The target was AFG2-interacting ribosome maturation factor (airim) from Danio rerio.

Target sequence: MPGSALLSLQQELRRGFEALKAAKDTFDGGHAECQELVSSLGNLAPQLKALKQVQISETPLSGFPCLQQRLHYKLSLAVDALLAKLAEKMAALQKVWDAFAQQVFTVVQLYEKNTDALDISVCVSRSAVCPSVSDMLEWLQDADRYYRLQLMQSRLLLQTLTPTDLTSMETAPNRWRSVRSARQEERIADALCQVSIFLETE

Starting nanobody, numbered sequentially along the chain: QVQLQESGGGLVQAGGSLRLSCAASGRTFSRYYMGWYRQAPGKEREFVATIGFSGSGYYADSVKGRFTISRDNAKNTVYLQMNSLKPEDTAVYYCAAGSTPEEYYEFYSSGSYDYWGQGTQVTVSS

Here is the predicted structure of the unmutated complex.
């Protein structure tokens, strides 16, 4: 029944875009929170570098044995704390992406299983208040691809962060900032705007 | 909750080497600071070494240069390589794990560690 297949697909599309709206808020907020943590790592790198070069025995602090070792270890603990917080944030973002990606998979799978029952003219039909099924499917798949790439690029960046590579830590804030694409995020926001009436009907 | 099991202790002659292992069970090993402590008969438990999440170590003066602490997060294991052993190194060696409270500044204090192993005996003969 073409009408029954279309109704099922429209219901899954609504669930998909509701998941996208929630995922976008979480991804954008979580990535911004991680920016602050990555910036703190970038600030610690010059301190570790400077400490490695200090000769405590030639300073007024020569009466404090192990001071250099203590300071180095305290700075390394600060790096550890920031990396642990970043790992927690990335795990939370992964869970949100997994849920969104599953919704996109479900919608696409439902469409593919019902291609014989769905007339192409119905799938490409649009109105002033309802985008076509084809457009909505494309927008969900594009958003899924964007967040998948963003999460992968962010995870790869974090894997390069180590106290033994201070240059990587110093450059990380700029690299983290560049993972996001304002153009792609605006396209996602535009798609959410275009489906707003569709999400509110029924 | 973390459970710690030490191994690798034994009898060794002065000048020899020994490698201690501490296997940890639990889901958050990579987020714990790990340490080694030792206690000789009739003495207080003393700090030996500690290692952070990223692999940086800190050592007691009495063992610096002779002992090396390391960790393998894939195997949930921390190691203590003990070289140039002396009779005064004779003790029961305990593995310890602590969560990372942001408020702690005394990382070598035994109070900074929440979980302890049962210990392994190291005896260094003259």
């Amino acid at each position: 029944m073409p009408g029954s297949a279309l109704l099922s697909l429209q219901q899954e599309l609504r669930r998909g875009f509701e998941a996208l709206k929630a995922a976008k808020d979480t991804f954008d907020g979580g990535h911004a929170e991680c920016q602050e943590l990555v910036s703190s790592l970038g600030n610690l790198a010059p301190q570790l570098k400077a400490l490695k070069q200090v000769q405590i025995s030639e300073t007024p602090l020569s009466g404090f044995p192990c001071l250099q070792q203590r300071l180095h270890y305290k700075l390394s603990l600060a790096v550890d704390a920031l990396l642990a917080k970043l790992a927690e944030k990335m795990a939370a973002l992964q869970k949100v992406w997994d849920a969104f990606a599953q919704q996109v998979f479900t919608v696409v799978q439902l469409y593919e299983k019902n291609t014989d029952a769905l007339d192409i003219s119905v799938c490409v039909s649009r109105s002033a208040v309802c985008p076509s099924v084809s457009d909505m499917l494309e927008w969900l798949q594009d958003a899924d691809r964007y967040y998948r790439l963003q999460l992968m690029q962010s995870r790869l960046l974090l894997q390069t962060l180590t106290p033994t590579d201070l240059t990587s830590m110093e450059t990380a804030p700029n690299r983290w900032r560049s993972v996001r694409s304002a153009r792609q995020e605006e396209r996602i926001a535009d798609a959410l705007c275009q489906v707003s009436i569709f999400l509110e009907t029924e | 909750q973390v459970q710690l099991q030490e191994s690798g202790g034994g009898l060794v002659q002065a000048g020899g080497s020994l490698r201690l292992s501490c296997a940890a069970s639990g889901r958050t090993f990579s987020r714990y600071y790990m340490g080694w402590y030792r206690q000789a008969p009739g003495k207080e438990r003393e700090f030996v070494a500690t290692i952070g999440f990223s692999g940086s170590g800190y050592y007691a003066d009495s063992v610096k240069g002779r002992f090396t602490i390391s960790r393998d997060n894939a195997k949930n294991t921390v190691y203590l390589q003990m070289n140039s052993l002396k009779p005064e190194d004779t003790a029961v060696y305990y593995c310890a794990a602590g969560s990372t409270p942001e408020e702690y500044y005394e990382f070598y204090s035994s109070g900074s560690y929440d979980y302890w192993g049962q210990g392994t005996q190291v005896t260094v003969s003259s």

Every structure and effect described here was predicted, and none was measured.

## Step 1: Positions 54 and 108

The first step introduced p.Ser54His + p.Tyr108Gln into the nanobody. Ser54 in CDR2 had hydrogen-bonded to target Asp80 through backbone and side chain and rested against target Pro163, while Tyr108 in CDR3 had hydrogen-bonded to target Arg70. Judged against the starting template, the pair conferred diminished predicted binding and was discarded. No reliable pose emerged, so crowding at position 54 and loss of the Arg70 bond both remained possible causes.

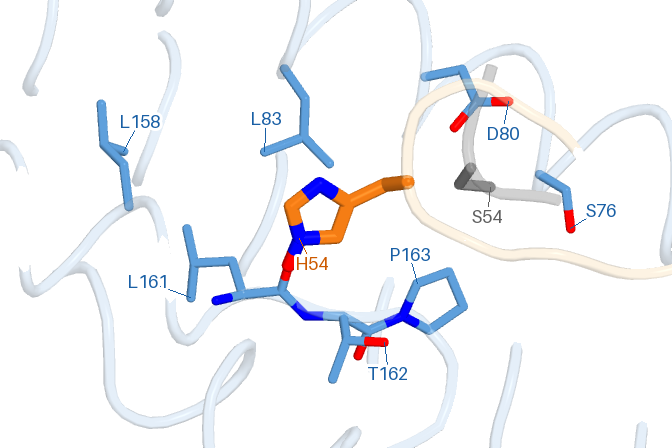
The p.Ser54His site, with the old side chain in gray, the new one in orange and target residues, including Ser76, Asp80 and Pro163, in blue. Here and below, any dashes link polar atoms that lie close in one sampled model; the text goes by what most predictions agree on, which may be fewer bonds.

## Step 2: Positions 52 and 107

In p.Gly52Asp + p.Phe107Gln, the CDR2 glycine had made a backbone hydrogen bond to target Tyr73, and the CDR3 phenylalanine had lain against target Tyr73, Lys74 and Leu77. Predicted binding went down, and the template stood. The complex could not be modelled with confidence. Either a charge beside Tyr73 or removal of the aromatic cover from this helix may have been responsible.

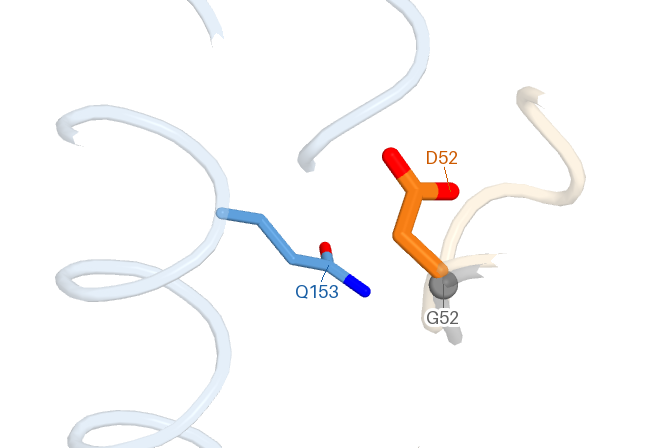
The p.Gly52Asp site and target Gln153, with the old binder superimposed on the new pose.

## Step 3: Positions 52 and 53

The mutations p.Gly52Ser + p.Phe53Trp altered neighboring CDR2 residues. The Gly52 backbone had bonded to target Tyr73, while Phe53 had met target Asp80 through packing and a backbone hydrogen bond. The pair improved predicted affinity and entered the template.

Ser52 now packed against Tyr73, and Trp53 kept both kinds of contact with Asp80. Binder Thr50 gained a hydrogen bond to Tyr73, and binder Arg31 and Phe107 reached target Ala84 and Arg70, respectively, although framework Lys64 lost its packing against target Gln69. A closer fit around Tyr73 was a plausible cause, but neither mutation could be credited alone.

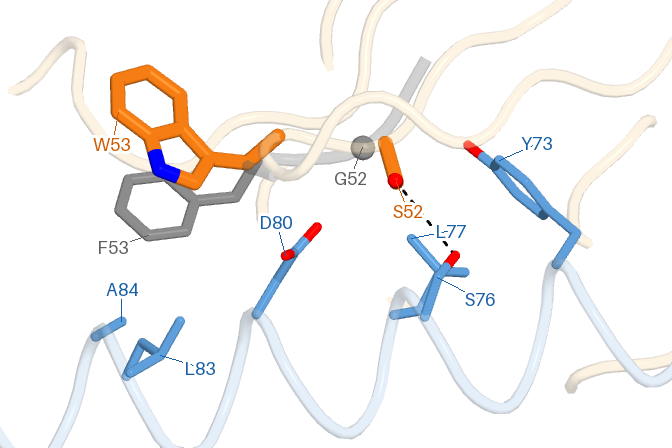
The p.Gly52Ser + p.Phe53Trp sites, with target residues including Tyr73, Asp80 and Ala84.

## Step 4: Position 50

The CDR2 mutation p.Thr50Val replaced a threonine that had both packed against and hydrogen-bonded to target Tyr73. The prediction was reduced binding, and Thr50 was kept. No dependable pose was found. Because valine has nearly the shape of threonine but lacks its hydroxyl, the result suggested that the hydrogen bond mattered.

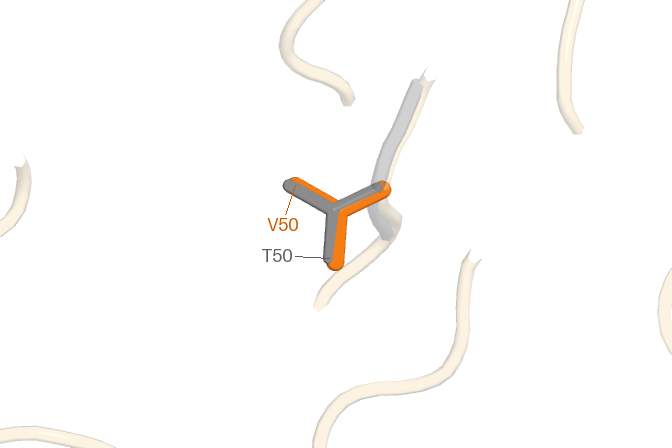
The p.Thr50Val site, with the old binder overlaid on the new pose.

## Step 5: Positions 51 and 52

Before p.Ile51Thr + p.Ser52Gly in CDR2, Ile51 had only grazed target Tyr73, whereas Ser52 had packed against it. Computed affinity declined from that of the template, which was retained.

The binder shifted, leaving Thr51 without a stable contact and Gly52 just within reach of target Asp80. Binder Tyr33 engaged Tyr73 and Asp80, and binder Trp53 replaced Arg31 against target Ala84, but Thr50 lost its hold on Tyr73. Ser52 may have helped to seat the loop, although its effect could not be separated from that of position 51.

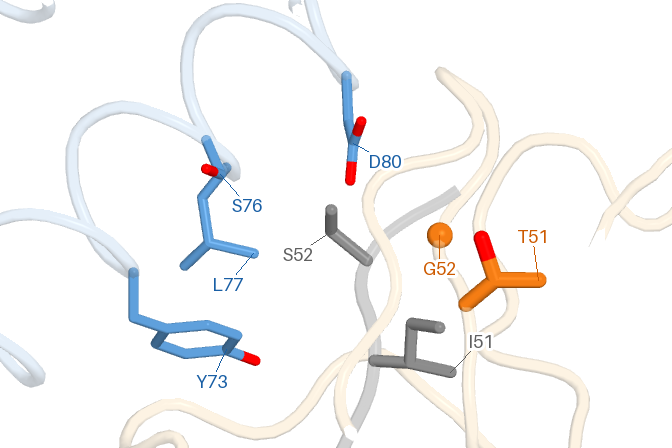
The p.Ile51Thr + p.Ser52Gly sites, with target Tyr73, Ser76, Leu77 and Asp80.

## Step 6: Position 56

The mutation p.Ser56Glu replaced a CDR2 serine that had lightly touched target His72, Tyr73 and Ser76. Relative to the template, it conferred greatly diminished predicted binding and was dropped. The binder could not be placed reliably. A long, charged side chain was probably difficult to accommodate so near the helix.

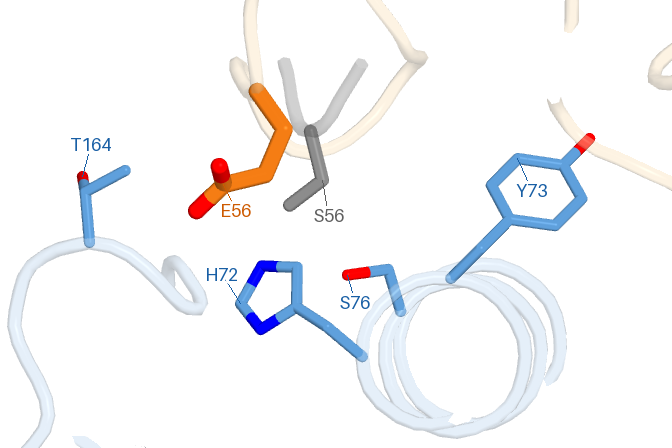
The p.Ser56Glu site, with target His72, Tyr73, Ser76 and Thr164.

## Step 7: Position 50

With p.Thr50Leu, a larger, nonpolar residue replaced the threonine that had bonded to and packed against target Tyr73. Predicted binding probably went down, and the template was unchanged.

In the shifted pose, Leu50 had no lasting partner. Binder Tyr33 moved from target Leu77 to Tyr73 and Asp80, and the Ser54 backbone bonded to target Thr162. Binder Ser52 lost its packing against Tyr73, and Trp53 its backbone bond to Asp80. As with valine, the missing hydroxyl offered a likely explanation.

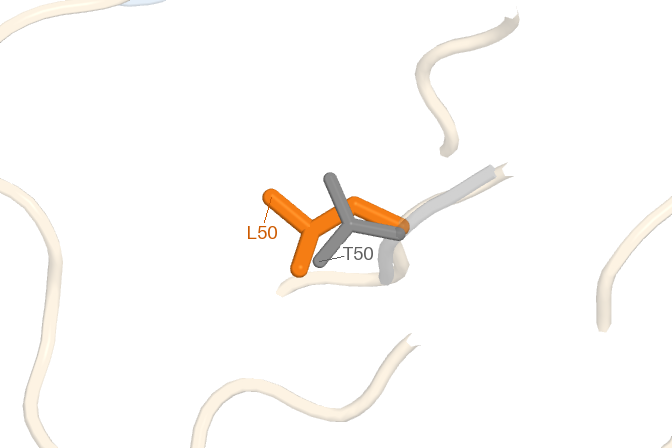
The p.Thr50Leu site, with the old binder superimposed on the new pose.

## Step 8: Position 57

The mutation p.Gly57Thr added a side chain where CDR2 had brushed target Gln69 and Tyr73. It improved modelled affinity and was carried forward.

Thr57 itself only skimmed Tyr73. Its neighbor Ser56, however, now packed against that ring and hydrogen-bonded to target Ser76, while binder Tyr59 lost its backbone bond to Gln69. The benefit appeared indirect: threonine is less flexible than glycine and may have held Ser56 in a useful position.

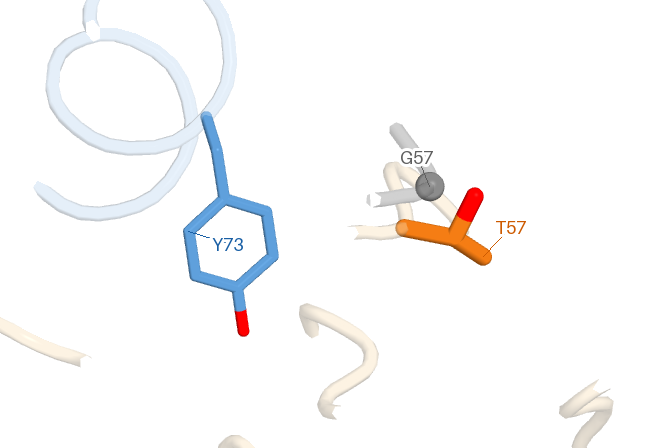
The p.Gly57Thr site, with target Tyr73.

## Step 9: Position 105

In CDR3, p.Tyr105Asp replaced a tyrosine with no consistent target contact. The prediction was essentially unaltered binding, and the mutation was not adopted.

Asp105 packed against target Lys74 and formed a salt bridge with it. Binder Ser52 gained a hydrogen bond to target Asp80, and binder Thr100 met target Asp80 and Ala81, while binder Pro101 left target Leu77. The cost of stripping water from the charged groups may have offset the gains.

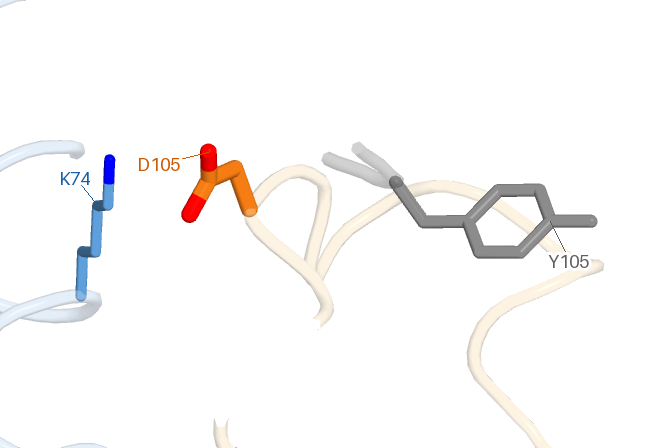
The p.Tyr105Asp site and target Lys74, with the old binder overlaid on the new pose.

## Step 10: Position 54

The mutation p.Ser54Tyr replaced the serine that had hydrogen-bonded to target Asp80 and lain against target Pro163. Computed affinity declined steeply from that of the template, so Ser54 stayed. No trustworthy pose resulted. The site probably required a small hydroxyl-bearing residue, an interpretation consistent with the earlier histidine-containing pair.

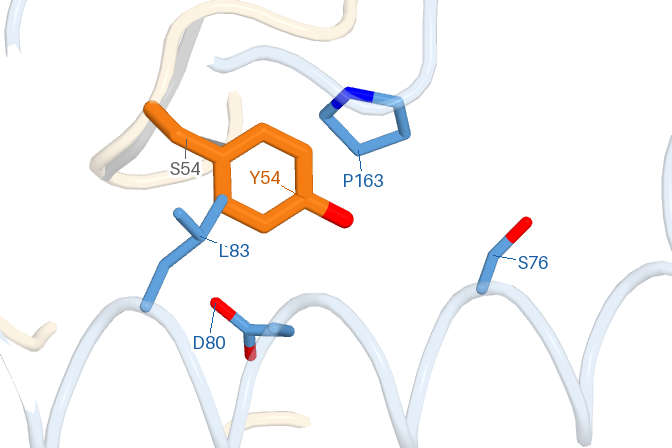
The p.Ser54Tyr site and target Ser76, Asp80, Leu83 and Pro163, with the old binder superimposed on the new pose.

## Step 11: Position 105

With p.Tyr105Trp, a larger ring replaced the unengaged CDR3 tyrosine. Judged against the template, it conferred no appreciable change in predicted binding and was set aside. Trp105 made only glancing contact with target Lys74, so the added aromatic surface apparently went unused.

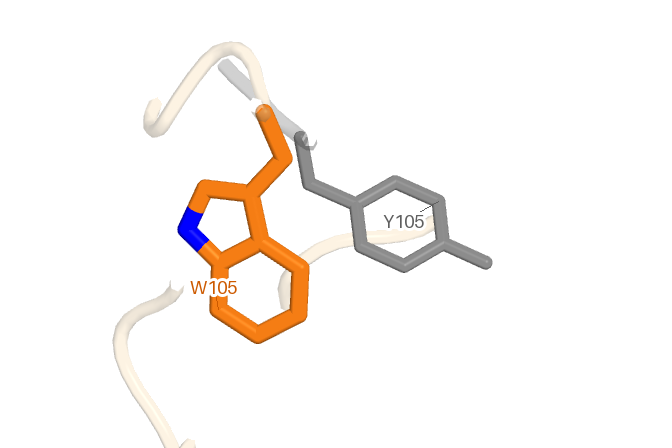
A close view of p.Tyr105Trp.

## Step 12: Position 105

The mutation p.Tyr105Phe removed the hydroxyl from the same tyrosine, which had lacked a steady partner on the target. Predicted binding went up, and this variant became the template.

Phe105 packed against target Tyr73 and Leu77 and made a backbone hydrogen bond to target Lys74. Binder Arg31 and Glu102 gained packing against target Asp80 and Ala78, respectively, and binder Tyr58 hydrogen-bonded to target Arg70, while binder Pro101 lost contact with Leu77. This largely nonpolar patch seemed to suit a plain phenyl ring better than the more polar tyrosine, charged aspartate or bulkier tryptophan.

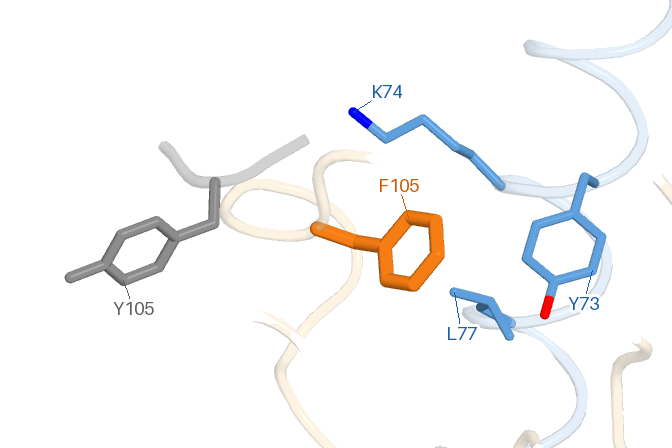
The p.Tyr105Phe site, with target Tyr73, Lys74 and Leu77.

## Step 13: Positions 29 and 54

Before p.Phe29Tyr + p.Ser54Ile, Phe29 in CDR1 had rested against target Glu88, and Ser54 had maintained its contacts with target Asp80 and Pro163. The pair greatly weakened predicted affinity and was rejected. No pose could be assigned with confidence. Loss of Ser54 was the likelier cause given the other variants there, although a contribution from position 29 could not be excluded.

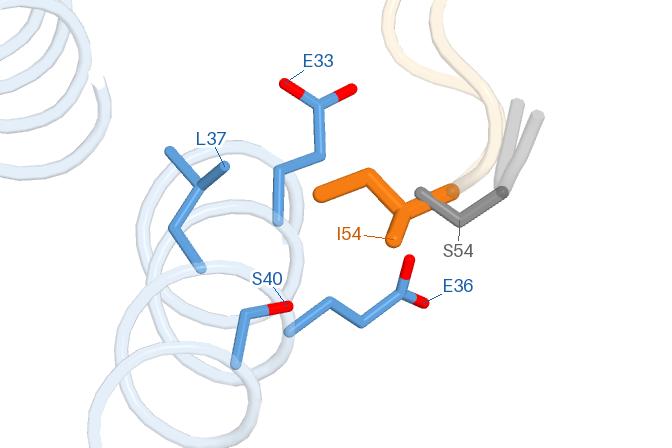
The p.Ser54Ile site and target Glu33, Glu36, Leu37 and Ser40, with the old binder overlaid on the new pose.

## Step 14: Positions 51 and 56

The mutations p.Ile51Trp + p.Ser56Ile enlarged two CDR2 residues. Ile51 had grazed target Tyr73, while Ser56 had packed against it and hydrogen-bonded to target Ser76. Computed affinity fell far below that of the template, and neither mutation was kept. Without a reliable pose, the cause remained uncertain. Isoleucine could not supply the serine's hydroxyl, and tryptophan may have distorted the loop.

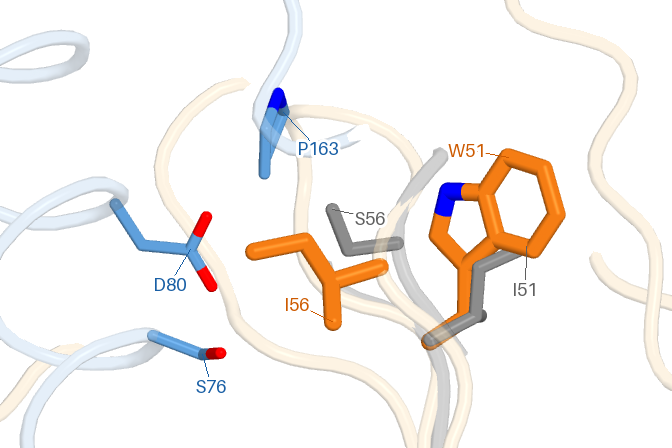
The p.Ile51Trp + p.Ser56Ile sites and target Ser76, Asp80 and Pro163, with the old binder superimposed on the new pose.

## The resulting design

The best design carried p.Gly52Ser + p.Phe53Trp + p.Gly57Thr + p.Tyr105Phe. It was predicted to bind far better than the starting nanobody, and its interface was modelled with moderate confidence.

Final sequence: QVQLQESGGGLVQAGGSLRLSCAASGRTFSRYYMGWYRQAPGKEREFVATISWSGSTYYADSVKGRFTISRDNAKNTVYLQMNSLKPEDTAVYYCAAGSTPEEYFEFYSSGSYDYWGQGTQVTVSS

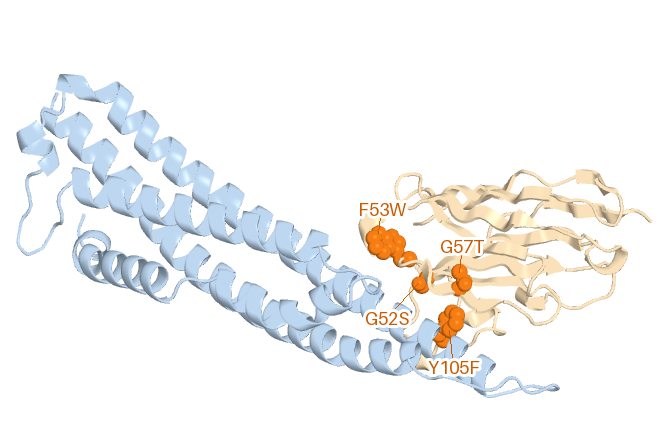
The whole final complex, with the target in pale blue, the binder in pale orange and side chains that differ from the start as orange spheres.

The predictions favored a binder that covered the target's helical surface from Gln69 to Glu88, centered on Tyr73 and Asp80. In CDR2, they favored small hydroxyl-bearing residues: Thr50 bonded to target Tyr73, Ser52 and Ser56 met target Tyr73 and Ser76, and Ser54 joined target Asp80 and Pro163. Threonine was preferred to glycine at position 57, possibly as a loop support. Trp53 held Asp80 through its backbone, although its side chain was never tested alone.

Around this core, the predictions favored aromatic packing, with binder Phe105 against target Tyr73 and Leu77, Phe107 against target Arg70 and Tyr73, and Tyr58 against target Gln69 and Arg70. They disfavored nonpolar replacements for binder Thr50 and, most strongly, larger residues in place of Ser54 or Ser56. At position 105, neither a salt bridge nor a larger ring brought a predicted advantage.